The target was a YCII-related domain-containing protein from Bacillales: MSGVTEFVYVIRPVRPGFLEEVLPEEMEAMGSHFQYLQDLLEKGQLLLAGPCLDRTFGLCVFKAGSEEEAREIMENDPAIKLGVMNGELHPYRASLFAGQK

The starting design was an 86-residue helical minibinder: PSLKSRVITVVYFAFYLSTSAESVRLQERALRMLREGYTLEEARELLREVYRFVKEVMENEELPRELAEKARRLLEDVRREIEAEQ

Structure prediction before any mutation:
Amino acid sequence: MSGVTEFVYVIRPVRPGFLEEVLPEEMEAMGSHFQYLQDLLEKGQLLLAGPCLDRTFGLCVFKAGSEEEAREIMENDPAIKLGVMNGELHPYRASLFAGQK
Amino acid sequence: PSLKSRVITVVYFAFYLSTSAESVRLQERALRMLREGYTLEEARELLREVYRFVKEVMENEELPRELAEKARRLLEDVRREIEAEQ
């Protein structure tokens, strides 16, 4: 049986002072992170992404063919790959969403 | 914190506050300036644009109270930085 095809990863800053003072390399990584997510969106893999406005975490919901692929997608995110953010991956199901057909 | 550090932090905050073509352009401009070098006047002009952007977002979008307070403090800091660098 086909199993999980949707995943979520949550990102949080590695460095305690990130929210108060962003370093140049951190901003560059987060810019690359944004482009990475836009590329996923164009491929039809990204379902939803954005930051919590209370600055607690960022959220990325996406499709992948396996947990192994999902983990590779998360680990290749520049924010995570360059050590600016920690990522936490979970299998997911978008049971309800706006614009569902 | 240095002027460079403050510019980076406020530009990233603007991008975080409202991801749009304008905030992405401000971020790209900041990254180009860091990579290629910049004058004091170029940094001030970027800060003025960030100030306008953040102010417009605050006027046109509802923000959680804590984020709005942070945005107001950021605007005050940016204004002081622009004036102190003259």
């Amino acid at each position: 049986m086909s199993g999980v095809t949707e995943f979520v990863y949550v990102i949080r800053p590695v460095r305690p002072g990130f929210l108060e003072e962003v370093l140049p390399e951190e901003m560059e990584a987060m810019g690359s992170h944004f482009q990475y997510l836009q590329d996923l969106l164009e491929k039809g893999q990204l379902l939803l992404a954005g930051p919590c406005l209370d600055r607690t975490f960022g959220l990325c919901v996406f499709k992948a063919g396996s947990e192994e692929e999902a983990r590779e997608i998360m680990e290749n995110d520049p924010a995570i790959k360059l050590g600016v953010m920690n990522g936490e991956l979970h299998p997911y199901r978008a049971s309800l969403f706006a614009g569902q057909k | 914190p240095s002027l460079k550090s403050r510019v980076i932090t406020v530009v990233y905050f603007a991008f975080y506050l409202s991801t749009s073509a304008e905030s992405v352009r401000l971020q790209e401009r900041a990254l180009r300036m860091l990579r290629e070098g910049y004058t004091l006047e170029e940094a001030r002009e970027l800060l003025r644009e960030v100030y306008r952007f953040v102010k417009e977002v605050m006027e046109n979008e509802e923000l959680p109270r804590e984020l709005a307070e942070k945005a107001r403090r950021l605007l005050e800091d940016v204004r002081r930085e622009i004036e102190a660098e003259q």

The site was largely hydrophobic, formed by the target's Phe18, Val22, Pro24, Met27, Met30, Phe34 and Leu53, with charge supplied by Glu20, Glu21, Glu28 and Arg55. The binder met it mainly through helices 1 and 2, with some help from helix 4. All structures and binding outcomes here were computed by a model, not measured. Each variant altered the incumbent, the best binder so far, and was compared with it.

## Position 9

Glycine in place of Thr9 was predicted to impair binding. The threonine, in helix 1, had rested against the target's Glu21 and hydrogen-bonded to the backbone of Val22. The variant could not be placed reliably, but glycine has no side chain to pack and tends to loosen helices.

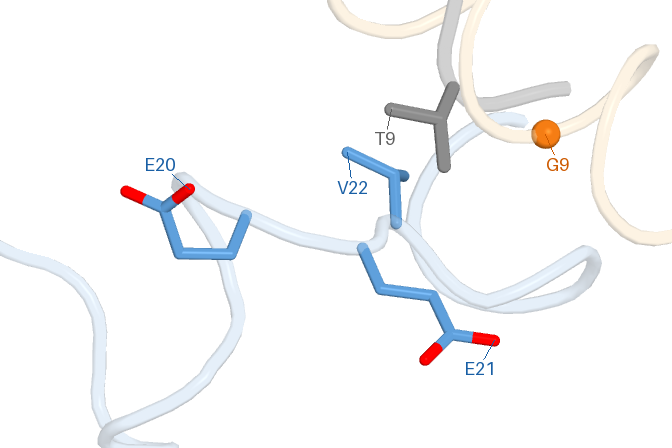
Glycine (orange) in place of Thr9 (gray), overlaid on the earlier pose, with target Glu20, Glu21 and Val22 in blue. In every panel, a dashed line is a polar contact in that particular model; some don't hold up in repeat predictions, and the text doesn't count them.

## Position 31

Valine in place of Leu31 was expected to reduce affinity. From helix 2, the leucine had reached the target's Met27 and Glu28. The new binding geometry was uncertain, though valine may simply have been too short.

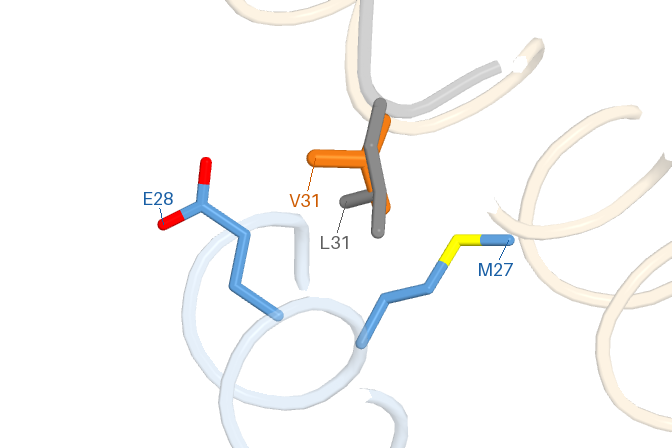
Valine in place of Leu31, beside target Met27 and Glu28.

## Positions 5 and 70

With lysine in place of Ser5 and leucine in place of Lys70, the variant was expected to be a weaker binder. Ser5, in helix 1, had hydrogen-bonded to the target's Glu21, and Lys70, in helix 4, had formed a salt bridge with its Glu20. No dependable complex emerged, and neither change could be singled out.

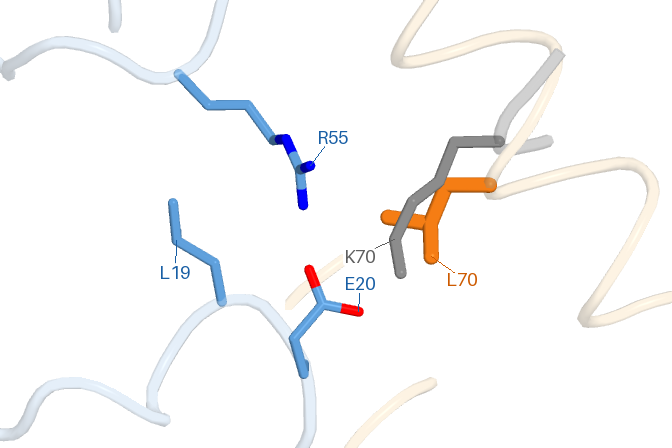
Leucine in place of Lys70, overlaid on the earlier pose near target Leu19, Glu20 and Arg55.

## Positions 5 and 74

Threonine in place of Ser5, with valine in place of Leu74, was expected to enhance affinity, and this variant became the incumbent. Thr5 still lay against the target's Glu21 but lacked serine's hydrogen bond, while position 74, in helix 4, made no lasting target contact either way. The contacts did not explain the gain.

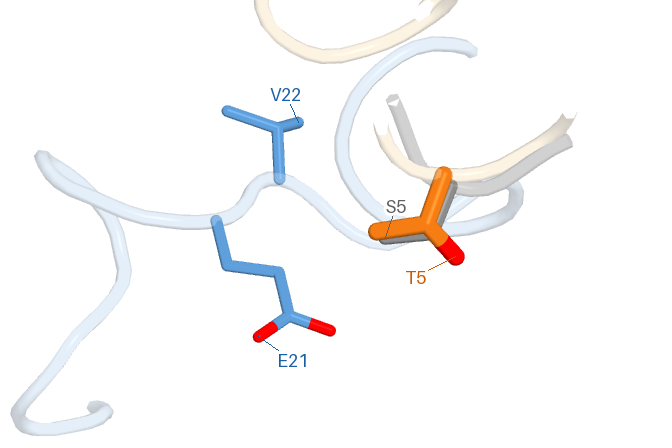
Threonine in place of Ser5, beside target Glu21 and Val22.

## Position 24

Threonine in place of Val24 was expected to hurt. The valine, in helix 2, had packed against the target's Phe34, which threonine only grazed. The two side chains are similar in shape, so the likely cost was trading a methyl for a hydroxyl beside an aromatic ring.

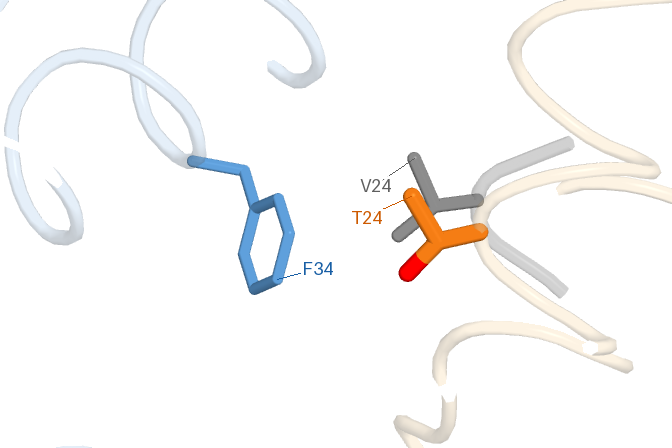
Threonine in place of Val24, beside target Phe34.

## Positions 8 and 11

Valine in place of Ile8 and leucine in place of Val11 were together predicted to impair binding severely. Both original helix 1 residues had touched the target's Met27, and Ile8 had also met its Val22 and Pro24. Reshaping this patch may have spoiled the fit, but there was no trustworthy structure to show how.

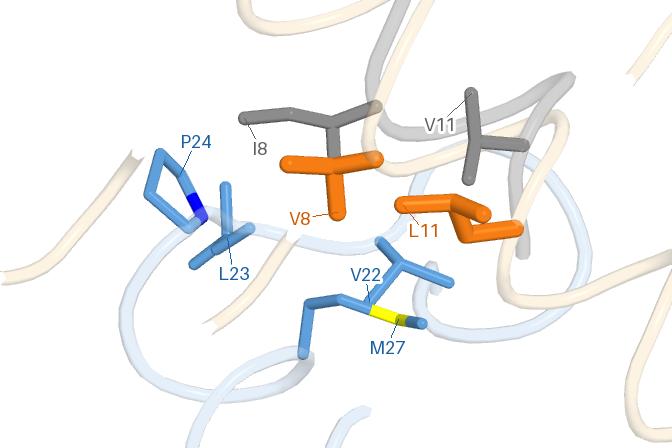
Valine in place of Ile8 and leucine in place of Val11, near target Val22, Pro24 and Met27.

## Positions 15 and 70

Glutamate in place of Phe15, with arginine in place of Lys70, was expected to reduce affinity. Position 15, in helix 1, still met the target's Phe34, but now offered a charge instead of a ring. Arg70 exchanged the salt bridge to target Glu20 for a hydrogen bond to the backbone of Leu19, and stayed near the like-charged target Arg55. Either change could have contributed.

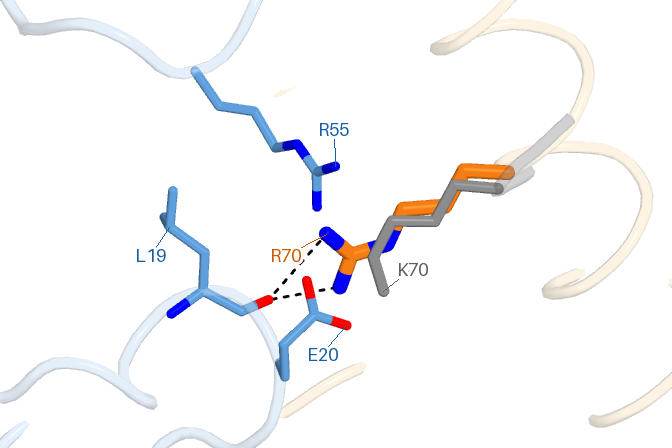
Arginine in place of Lys70, near target Leu19, Glu20 and Arg55.

## Positions 5 and 31

The variant with tyrosine in place of Thr5 and glutamate in place of Leu31 was expected to be a much weaker binder. Thr5 had touched the target's Glu21, and Leu31 its Met27 and Glu28. The new arrangement was unresolved, but tyrosine may have been too bulky, and glutamate may have been repelled by target Glu28.

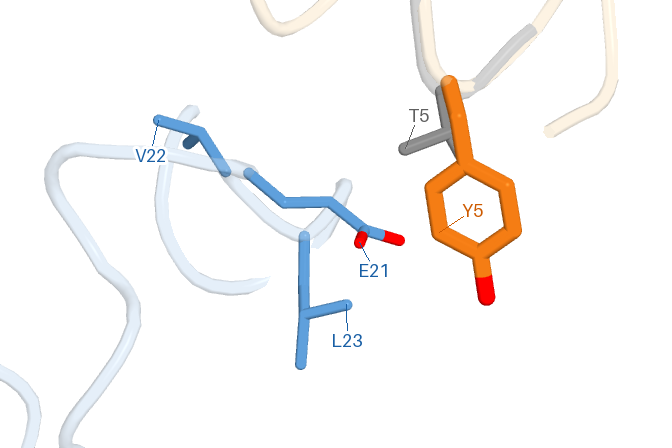
Tyrosine in place of Thr5, overlaid on the earlier pose near target Glu21, Val22 and Leu23.

## Position 8

Alanine in place of Ile8 was predicted to improve binding greatly and was carried forward. Alanine gave up the target's Val22 but kept Pro24 and Met27. Meanwhile, in helix 2, the binder's Ala30 came against target Met27, and its Arg35 formed a salt bridge with target Glu28. The smaller side chain probably let helix 2 settle closer.

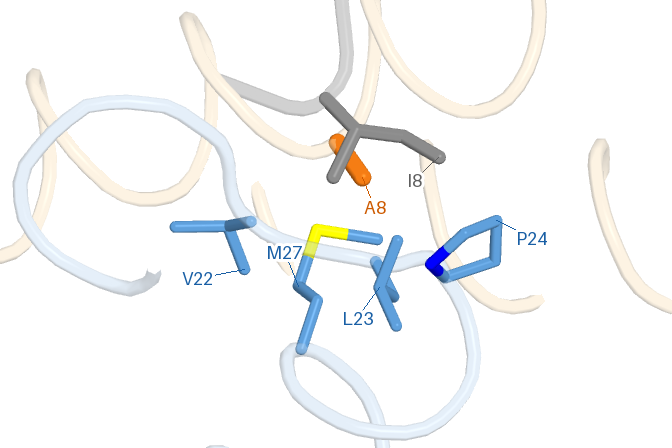
Alanine in place of Ile8, near target Val22, Pro24 and Met27.

## Positions 1 and 31

Lysine in place of Pro1, with tyrosine in place of Leu31, was expected to hurt badly. The N-terminal lysine gained a salt bridge to the target's Glu21, which proline had hardly reached. Tyr31, however, kept only target Glu28 and lost Met27. That loss plausibly outweighed an exposed ion pair, though the changes were not tested separately.

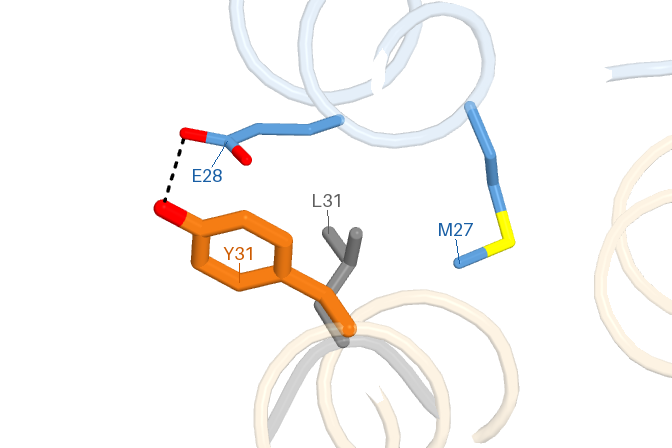
Tyrosine in place of Leu31, beside target Met27 and Glu28.

## Positions 27 and 85

Tyrosine in place of Gln27 and glycine in place of Glu85 were expected to enhance affinity substantially, giving a new incumbent. In the previous one, Gln27 of helix 2 had merely leaned on the target's Met27. Tyrosine kept that contact, hydrogen-bonded to the same residue's backbone and covered target Gly31, whose lack of a side chain leaves room for a ring.

The binder's Ala8 lost target Pro24, and its Ala30 eased away from target Met27. Position 85 had no stable target contact before or after, so tyrosine was the likelier cause, although this variant did not isolate it.

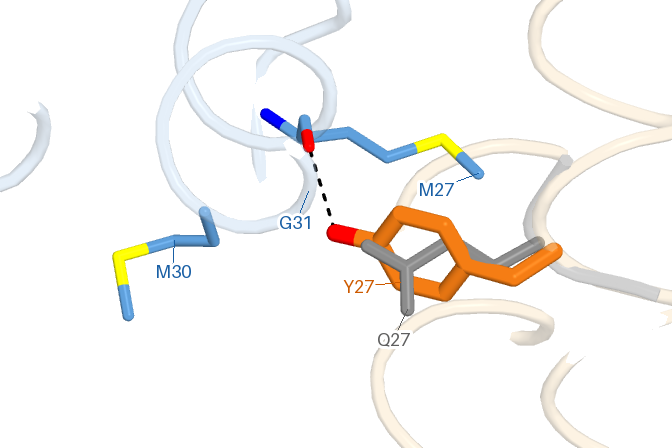
Tyrosine in place of Gln27, near target Met27, Met30 and Gly31.

## Positions 27 and 30

Phenylalanine in place of Tyr27, with leucine in place of Ala30, was predicted to impair binding sharply. Packing actually spread: Phe27 added the target's Met30, and the binder's Leu30 and Tyr12 both engaged target Met27. But the hydrogen bond from position 27 vanished along with the hydroxyl. Its loss, crowding by leucine, or both may have been responsible.

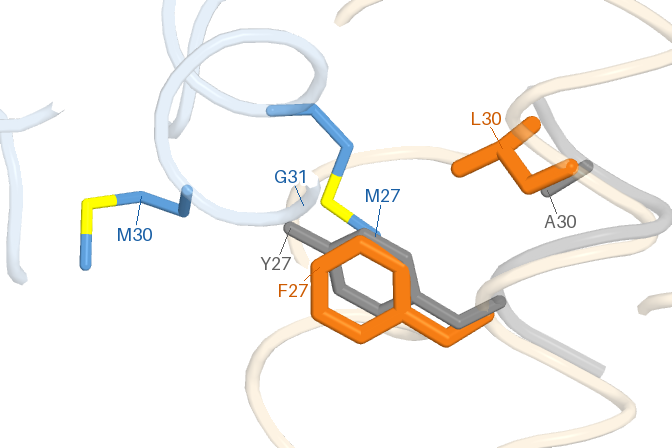
Phenylalanine in place of Tyr27 and leucine in place of Ala30, near target Met27, Met30 and Gly31.

## Positions 66 and 70

Aspartate in place of Glu66 and valine in place of Lys70 left predicted affinity about the same, so the incumbent stood. Position 66 had no persistent target contact in either form. Val70 lost the salt bridge to target Glu20 but also removed a positive charge near target Arg55, against which the binder's Leu67 now packed. These effects may have cancelled.

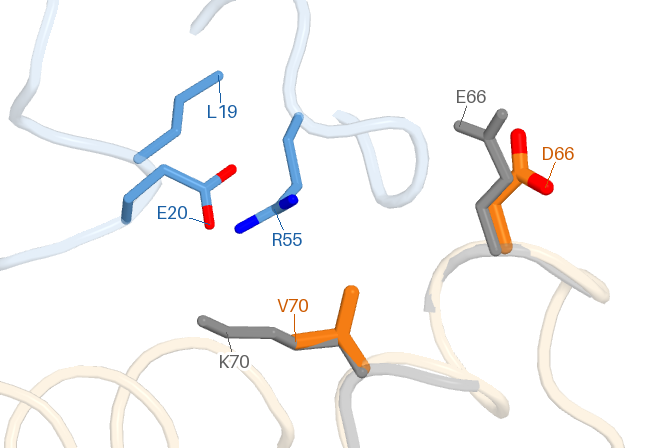
Valine in place of Lys70 and aspartate in place of Glu66, with target Leu19, Glu20 and Arg55.

## Position 15

On its own, glutamate in place of Phe15 was expected to reduce affinity greatly. It still touched the target's Phe34, but the binder's Val24 no longer did. A carboxylate is costly to shield from water and probably disrupted this hydrophobic cluster, consistent with the earlier variant carrying Glu15.

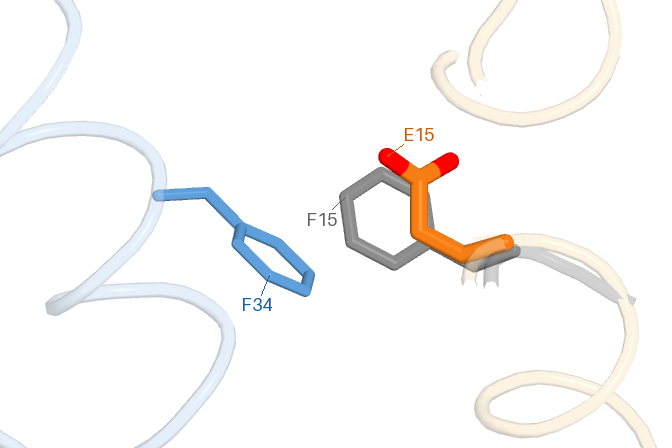
Glutamate in place of Phe15, beside target Phe34.

## Position 27

With serine in place of Tyr27, the design was expected to be a far weaker binder. Serine only brushed the target's Met27, losing both the backbone hydrogen bond and the contact with target Gly31. New packing between the binder's Leu34 and target Pro24 did not compensate. A hydroxyl apparently needed the ring's reach and surface.

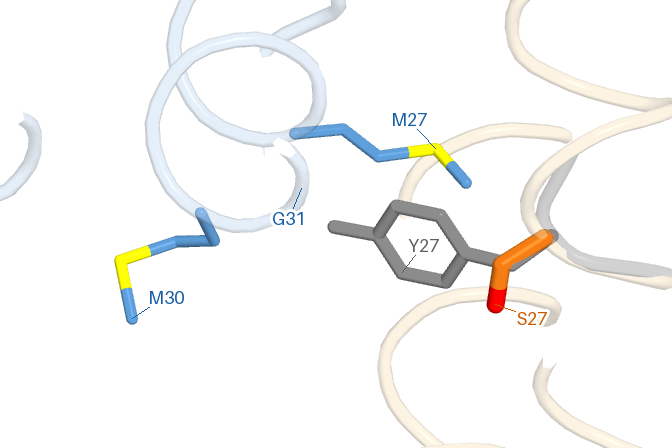
Serine in place of Tyr27, near target Met27, Met30 and Gly31.

## Positions 7 and 34

Isoleucine in place of Val7, with valine in place of Leu34, was expected neither to help nor to hurt, and was not kept. Position 7 had no regular partner on the target. Leu34 had skimmed the target's Pro24 and Met27, and valine skimmed only Pro24, while the binder's Ala30 regained target Met27. Both changed positions appeared peripheral.

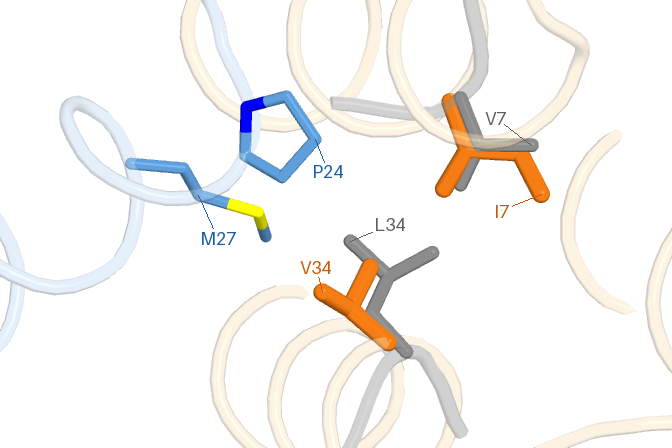
Valine in place of Leu34 and isoleucine in place of Val7, with target Pro24 and Met27.

## Positions 30 and 66

Glycine in place of Ala30 and aspartate in place of Glu66 were predicted to leave binding essentially unchanged, and the incumbent remained. Glycine, like alanine, scarcely met the target's Met27, and position 66 still lacked a consistent contact, so there was probably little to lose.

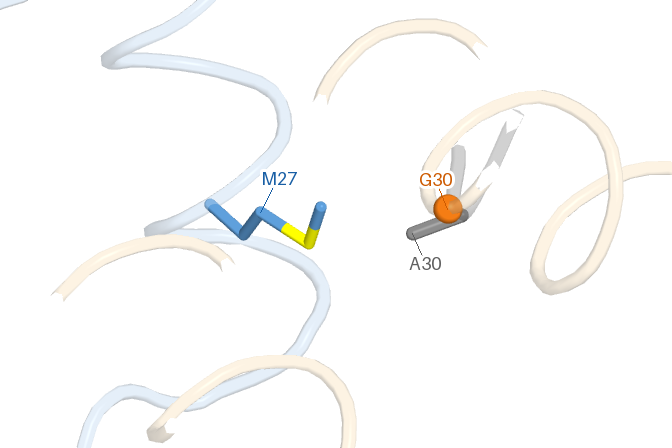
Glycine in place of Ala30, near target Met27.

## What the predictions favored

The best design carried Thr5, Ala8, Tyr27, Val74 and Gly85: PSLKTRVATVVYFAFYLSTSAESVRLYERALRMLREGYTLEEARELLREVYRFVKEVMENEELPRELAEKARRVLEDVRREIEAGQ

Its interface was modelled with confidence, and it was expected to be a far stronger binder than the starting design.

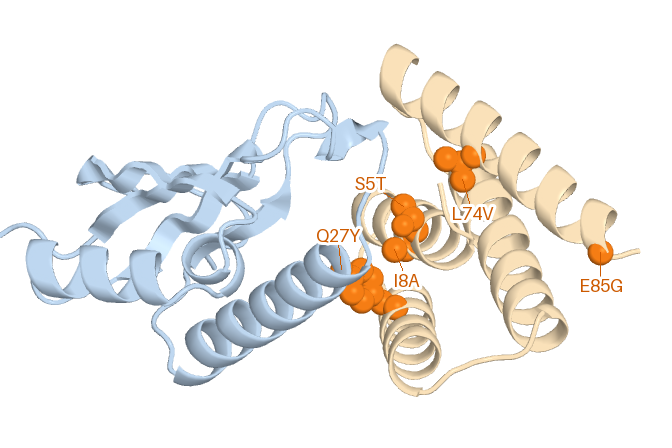
The final complex, with the target pale blue, the binder pale orange and side chains that differ from the start as orange spheres.

The predictions favored close hydrophobic packing around the target's Met27 and Phe34. Around Met27, that meant a small alanine at binder position 8, valine retained at 11, leucine at 31, and tyrosine at 27 to supply both a ring and a hydrogen bond. Against Phe34, it meant the binder's nonpolar Phe15 and Val24.

Polar contacts flanked this core, with the binder's Thr9 bonding to the target backbone and its Arg35 pairing with target Glu28. The binder's Tyr12 and Tyr16 were also well engaged but never varied, while its Lys70 salt bridge appeared replaceable in at least one setting.

The predictions argued against glycine at binder position 9, glutamate at 15, a polar side chain at 24, a short one at 27 and bulk at 8. Every variant that replaced the binder's Leu31 was also predicted to bind more weakly.